# A minibinder against an oyster C-type lectin domain

A protein surface that mixes exposed backbone with nonpolar side chains poses a double problem: a partner must satisfy the hydrogen-bonding groups while fitting the hydrocarbon beside them. A 64-residue minibinder faced such a site on a C-type lectin domain-containing protein from oysters (Ostreidae). All structures and binding outcomes here were computed, and none was measured.

Target sequence: MNWSQSFFQLALWACVTIVTTSYGQVVGDQCSSPWVQYRDSCYIFATGYPEDWTEAGSFCSRLGAKLAEIGSADENNFLRLHAFEINPEGHFWVGGTDVLVDGQWIWISSQEKIEYTDWGPGEPNGAIREGCLMLNGGKYHFHWNDANCHSLQSFICEKQLDLGGSPSVIG

Starting binder: MKKAVVQLTVFWKDKDGKDKQFAVTYKPPASAKDEELIENFTELTKGIVPPDTEYKIELEKREL

The binder's second strand paired with the backbone of target Phe45 and Thr47, while its helix lay against target Pro34, Phe59 and Leu63. Each design added mutations to the best sequence so far, called the working design.

## The paired strand and the helix

When Phe22Tyr/Leu44Ala was introduced, the predicted complex was far weaker. Binder Phe22 had touched target Ala46, Phe59 and Phe155, but tyrosine kept only Phe59. Binder Leu44 had spanned target Pro34, Trp35, Ile44 and Leu63, whereas alanine reached only Pro34. Both mutations thinned the nonpolar packing, so either could have been responsible.

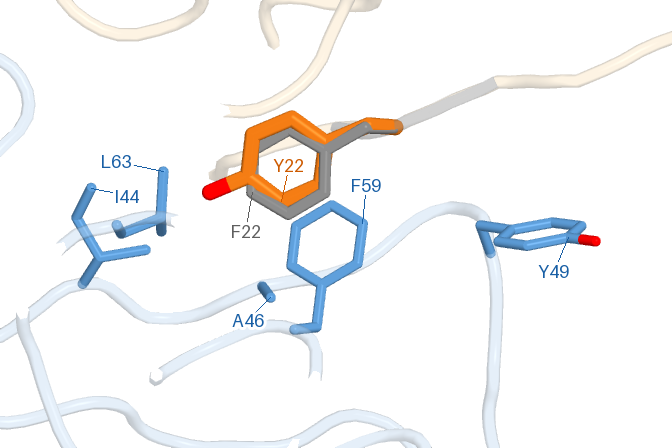
Phe22Tyr near target Ala46, Tyr49 and Phe59, with the old side chain gray, the new one orange and target residues blue. In every panel, a dashed line is a polar contact in that particular model; some don't hold up in repeat predictions, and the text doesn't count them.

Tyr26Val/Asn40Tyr was a predicted loss for binding. Binder Tyr26 had hydrogen-bonded to target Ser33 and covered Pro34 and Val36 as well, while the shorter valine met only Pro34. The new Tyr40 still rested on target Ser33, but the pose shifted and binder Leu44 left target Ile44.

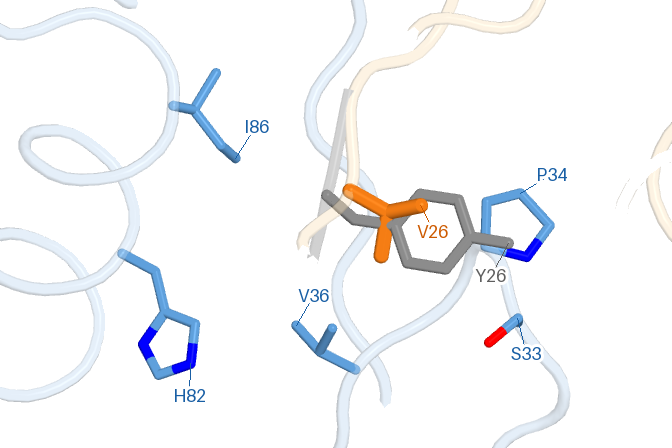
Tyr26Val with target Ser33, Pro34 and Val36.

The Ala23Asp/Leu64Ala variant showed poorer predicted binding. Aspartate made hydrogen bonds to target Thr47, Gly48 and Tyr49, but gave up the backbone pairing that binder Ala23 had with Thr47. The new bonds may not have repaid that loss and the cost of stripping water from a charge. Binder position 64 only grazed target Glu85 in either form.

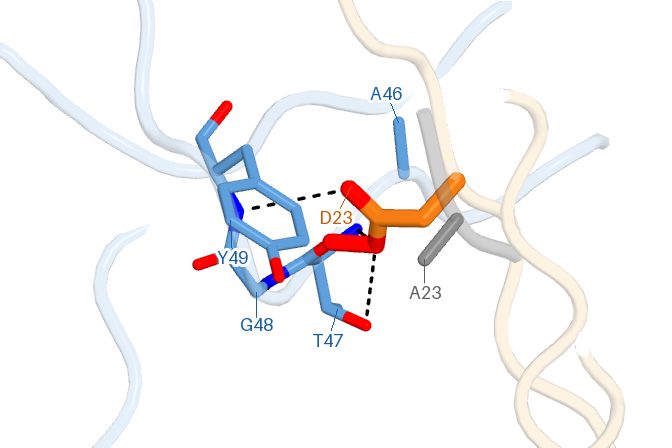
Ala23Asp beside target Thr47, Gly48 and Tyr49.

Against the working design, Lys20Gln/Ala23Pro was expected to lose heavily. Binder position 20 made no lasting contact before or after. Proline kept a backbone bond to target Thr47 and pressed against Thr47, Gly48 and Tyr49, while binder Ile48 lost target Phe59. Its rigid ring, which removes a backbone NH, may have distorted the strand.

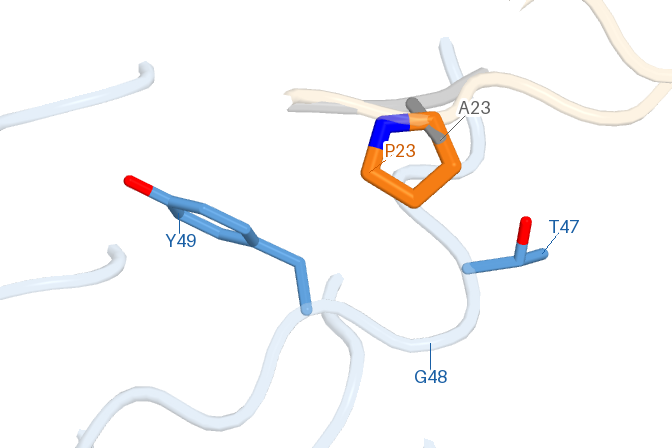
Ala23Pro beside target Thr47, Gly48 and Tyr49.

Taken as a pair, Ala23Gly/Gly47Leu appeared to favor binding in the model, and it became the working design. Glycine preserved the backbone pairing with target Thr47. On the helix, binder Gly47 had scarcely reached target Arg62, whereas leucine packed against target Leu63. The gain could have come from added nonpolar contact, a closer fit of the strand, or both.

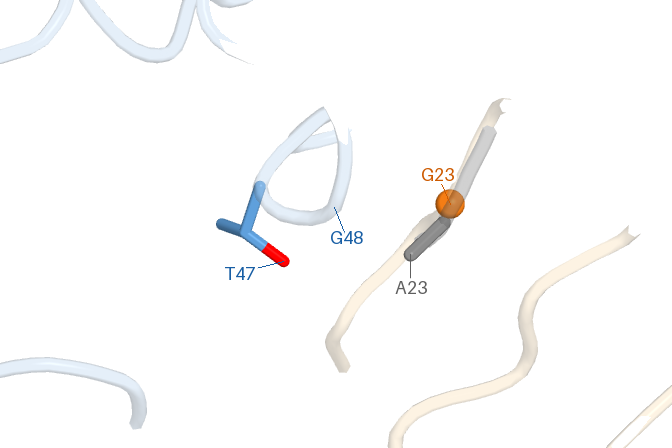
Ala23Gly with target Thr47 and Gly48.

## Around target Phe59 and Leu63

With Lys20Ile/Phe22Ala introduced, the modelled complex was weaker. Binder position 20 again stayed clear of the target. Alanine at 22 retained target Phe59 but lost Ala46, suggesting that a methyl group could not fill the space the ring had occupied.

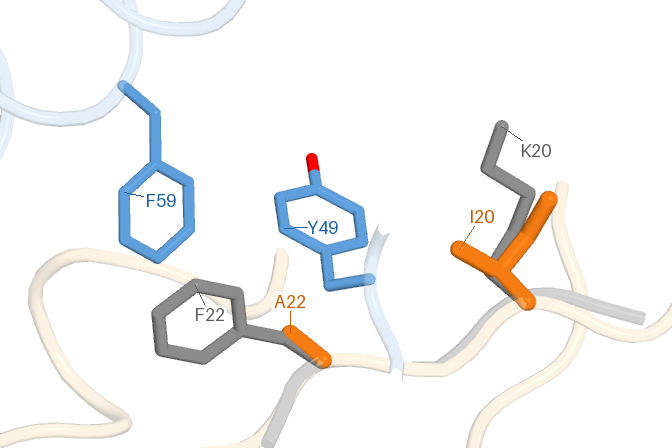
Phe22Ala and Lys20Ile with target Tyr49 and Phe59.

Gln21Met/Ile48Ala amounted to a large loss in predicted binding. Binder Gln21 had hydrogen-bonded to the backbone of target Gly48 and lain against Tyr49; methionine, lacking the amide, merely touched Gly48. Alanine at binder position 48 kept target Phe59 but lost both Leu63 and a backbone hydrogen bond to target Arg62. Polar and nonpolar contacts thus disappeared together.

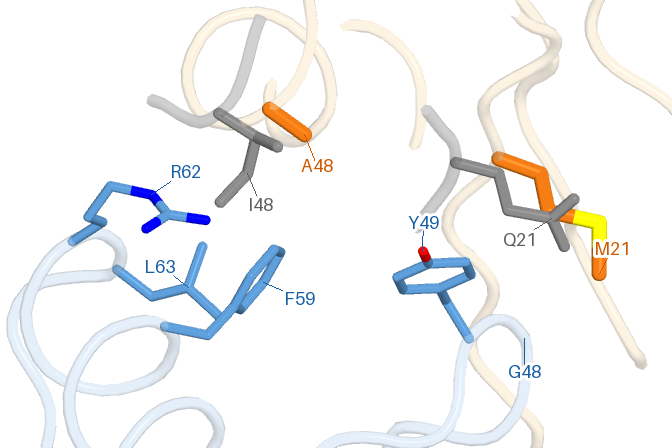
Ile48Ala and Gln21Met with target Gly48, Tyr49, Phe59, Arg62 and Leu63.

The Val5Ile/Tyr26Val/Ile48Tyr/Arg62Thr variant showed far poorer computed binding. It could not be placed reliably on the target, so its contacts were unknown. Every replaced residue had served the interface: binder Val5 and Arg62 at target Ile86, Tyr26 around target Pro34, and Ile48 at target Phe59 and Leu63. No single mutation could be blamed.

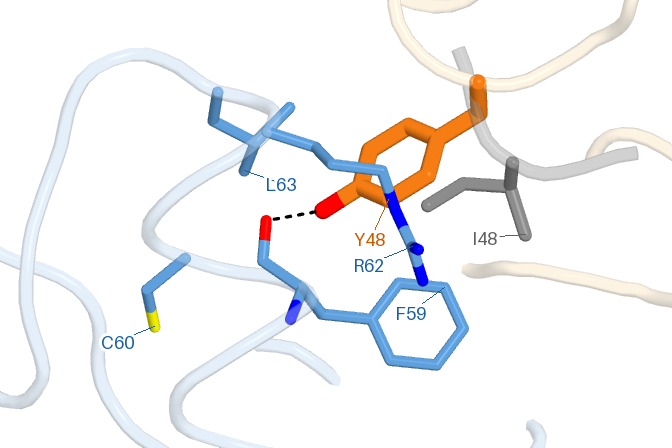
Ile48Tyr with target Phe59, Cys60, Arg62 and Leu63.

## The periphery and the strand contacts

Against the working design, Pro28Thr/Glu63Asp was predicted to win, and both mutations were carried forward. Neither binder position held a steady contact with the target, before or after. Binder Asn40 switched from packing against target Ser33 to hydrogen-bonding with it, but the contacts did not clearly explain the gain.

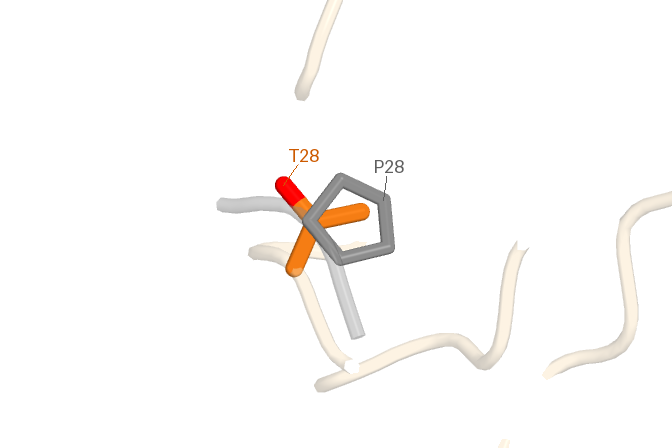
Pro28Thr, with no target residue near enough to be drawn.

Taken together, Val5Ile/Gln7Lys appeared strongly to disfavor binding in the prediction. On the first strand, binder Val5 had packed against target Ile86, and Gln7 had just brushed target Thr47. The variant gave no dependable binding geometry, leaving the effects of the extra bulk and the new charge unresolved.

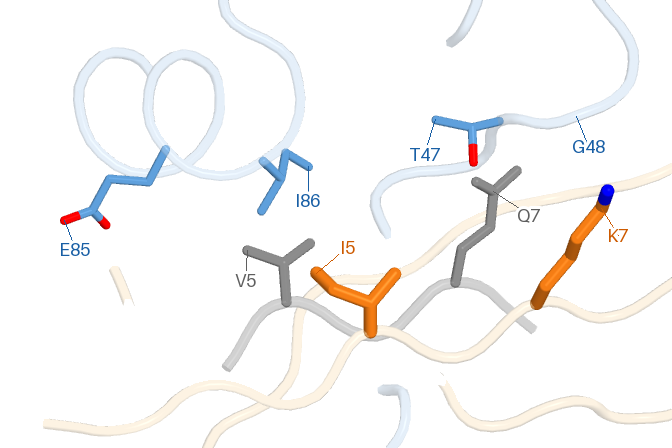
Val5Ile and Gln7Lys, laid onto the earlier pose, near target Thr47, Gly48, Glu85 and Ile86.

When Gly23His/Lys27Tyr was introduced, the computed complex was much weaker. Histidine kept the backbone pairing and added hydrogen bonds to target Thr47 and Gly48. Tyrosine bonded to target His82 but sacrificed the salt bridge between binder Lys27 and target Glu85. Elsewhere, packing on target Trp35 and Ile86 vanished, so the new local contacts may have come at the expense of overall fit.

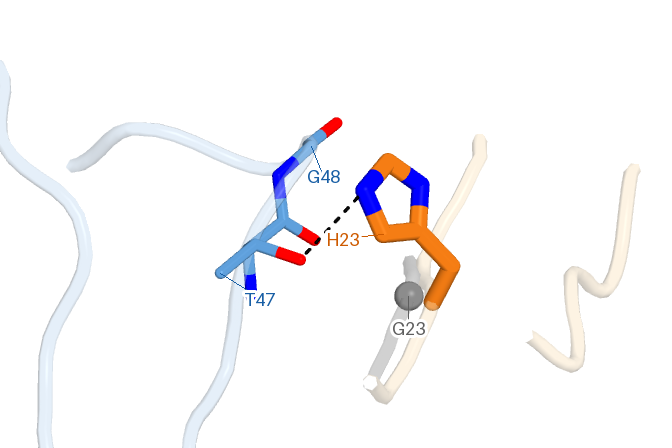
Gly23His with target Thr47 and Gly48.

## Around target Ser33, Pro34 and Ile86

Gln21Ile/Leu44Trp was a severe loss for modelled binding. Isoleucine stayed against target Tyr49 but could not reproduce the glutamine's bond to target Gly48. Tryptophan kept most of the leucine's partners, though not target Trp35, and neighboring binder residues lost contacts with target Ser33, Val36 and Leu63. The bulky indole may have displaced the helix.

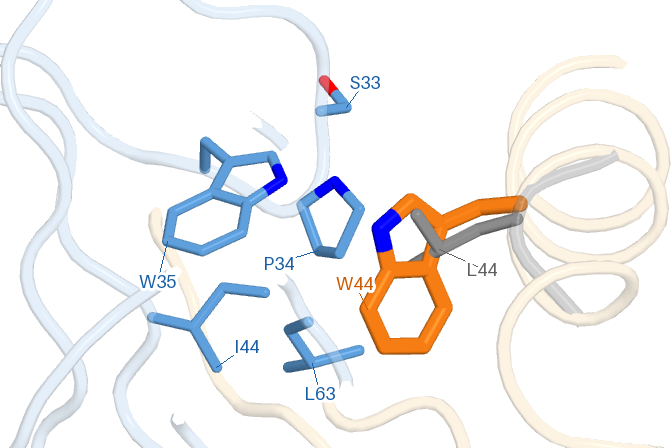
Leu44Trp among target Ser33, Pro34, Trp35, Ile44 and Leu63.

The Val5Leu/Asn40Ile variant showed reduced predicted binding. Although larger than valine, leucine left target Ile86 and only skimmed Glu85, which suggested that shape mattered at binder position 5. Isoleucine at 40 replaced the hydrogen bond to target Ser33 with simple packing. Contacts with target Trp35, Val36 and the Glu85 backbone were also lost.

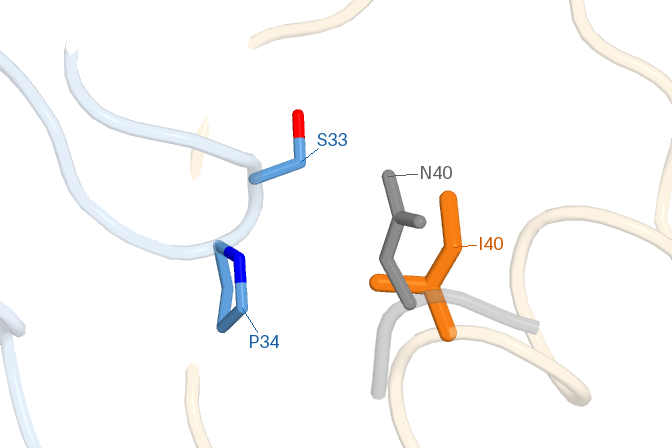
Asn40Ile with target Ser33 and Pro34.

Against the working design, Lys3Met/Val5Ile/Tyr26Phe/Ala32Val was expected to bind better, and it took that design's place. Binder Ile5 maintained packing on target Ile86, and Phe26 still covered target Ser33 and Pro34, though not Val36. Binder positions 3 and 32 stayed off the interface. No contact was gained, and binder Arg62 lost its bond to target Ile86, so the cause remained unclear. The result did show that Ile5, present in both unplaceable designs, could be accommodated.

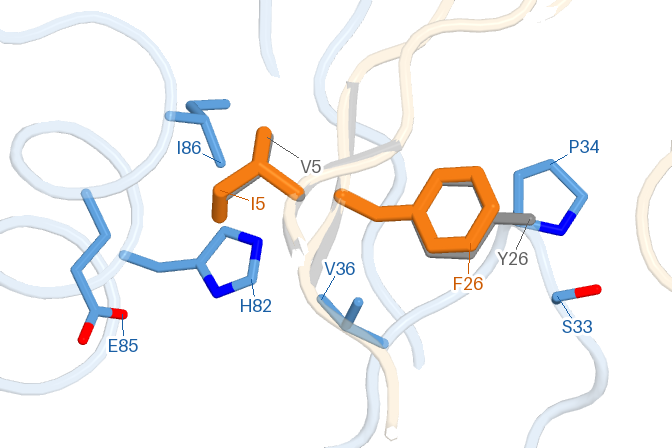
Tyr26Phe and Val5Ile with target Ser33, Pro34, Val36, His82, Glu85 and Ile86.

## The helix face and the region of target Glu85

In combination, Gln7Thr/Ile48Tyr appeared to disfavor binding in the model. Binder position 7 remained marginal. Tyrosine at 48 lay against target Arg62 and Leu63, abandoning Phe59 and the backbone hydrogen bond. A long, flat ring apparently fitted this spot less well than compact, branched isoleucine.

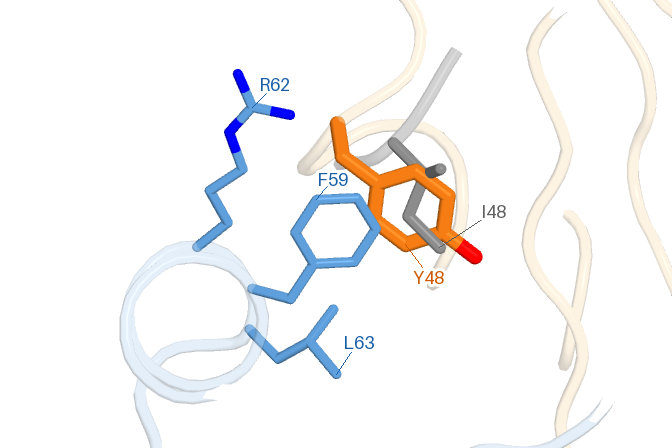
Ile48Tyr with target Phe59, Arg62 and Leu63.

When Leu47Gln/Leu59Asn was introduced, the predicted complex was about as tight as before, and the working design was retained. Glutamine packed on target Leu63 as leucine had, and binder position 59 made no steady contact either way. Binder position 47 therefore seemed not to require a strictly nonpolar side chain.

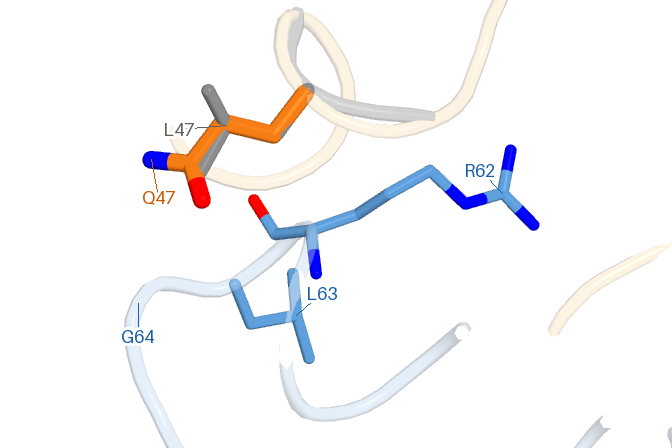
Leu47Gln with target Arg62, Leu63 and Gly64.

Lys2Asn/Gln7Ser/Glu35Arg/Leu44Phe was a setback for computed binding. Binder positions 2 and 35 lay off the interface, and serine lost the faint touch of Gln7 on target Thr47. Phenylalanine kept the leucine's partners and added target Trp35, while packing grew elsewhere too. These contacts did not account for the loss, which could have arisen from any of the mutations.

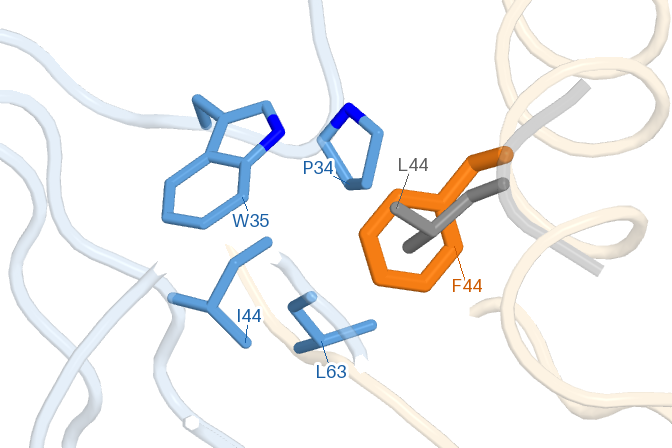
Leu44Phe among target Pro34, Trp35, Ile44 and Leu63.

The Thr25Tyr/Lys27Leu variant showed much poorer predicted binding. Tyrosine preserved the backbone pairing with target Phe45 but lost the threonine's hydrogen bond to target Thr47. Leucine touched target His82 and Glu85 but could form no salt bridge. Bonds from binder Gln21 and Arg62 also disappeared, and nonpolar contact seemed a poor substitute for these polar pairings.

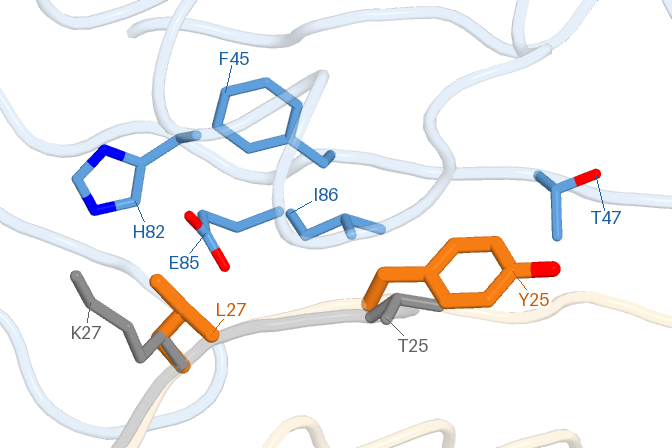
Thr25Tyr and Lys27Leu with target Phe45, Thr47, His82, Glu85 and Ile86.

## The resulting interface

The best design overall combined Ala23Gly/Gly47Leu, Pro28Thr/Glu63Asp and Lys3Met/Val5Ile/Tyr26Phe/Ala32Val. It was predicted to bind far better than the starting binder, through a confidently modelled interface.

Final binder: MKMAIVQLTVFWKDKDGKDKQFGVTFKTPASVKDEELIENFTELTKLIVPPDTEYKIELEKRDL

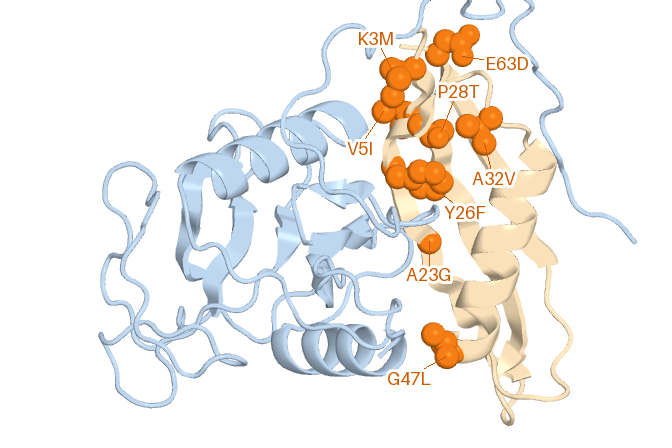
The final complex, with the target pale blue, the binder pale orange and side chains that differ from the start as orange spheres.

Because mutations always came in groups, the preferences at individual positions remained inferences. The predictions favored a binder strand paired with target Phe45, Thr47 and Gly48, with a minimal side chain at binder position 23. Around it they favored specific polar partners: binder Gln21 for the target Gly48 backbone, Thr25 for target Thr47, Lys27 for target Glu85 and Asn40 for target Ser33.

For the nonpolar surface, they favored phenylalanine at binder position 22 against target Ala46 and Phe59, an aromatic ring at 26 over target Pro34, and valine or isoleucine at 5 against target Ile86. On the helix, binder Leu44 and Ile48 together covered target Pro34, Ile44, Phe59 and Leu63, while position 47 accepted leucine or glutamine.

The predictions argued against aspartate, proline or histidine at binder position 23, against alanine or aromatic rings at 44 and 48, and against trading the polar partners for hydrophobic bulk. They favored side chains that fitted while preserving the strand pairing and salt bridge, even over those that touched more of the target.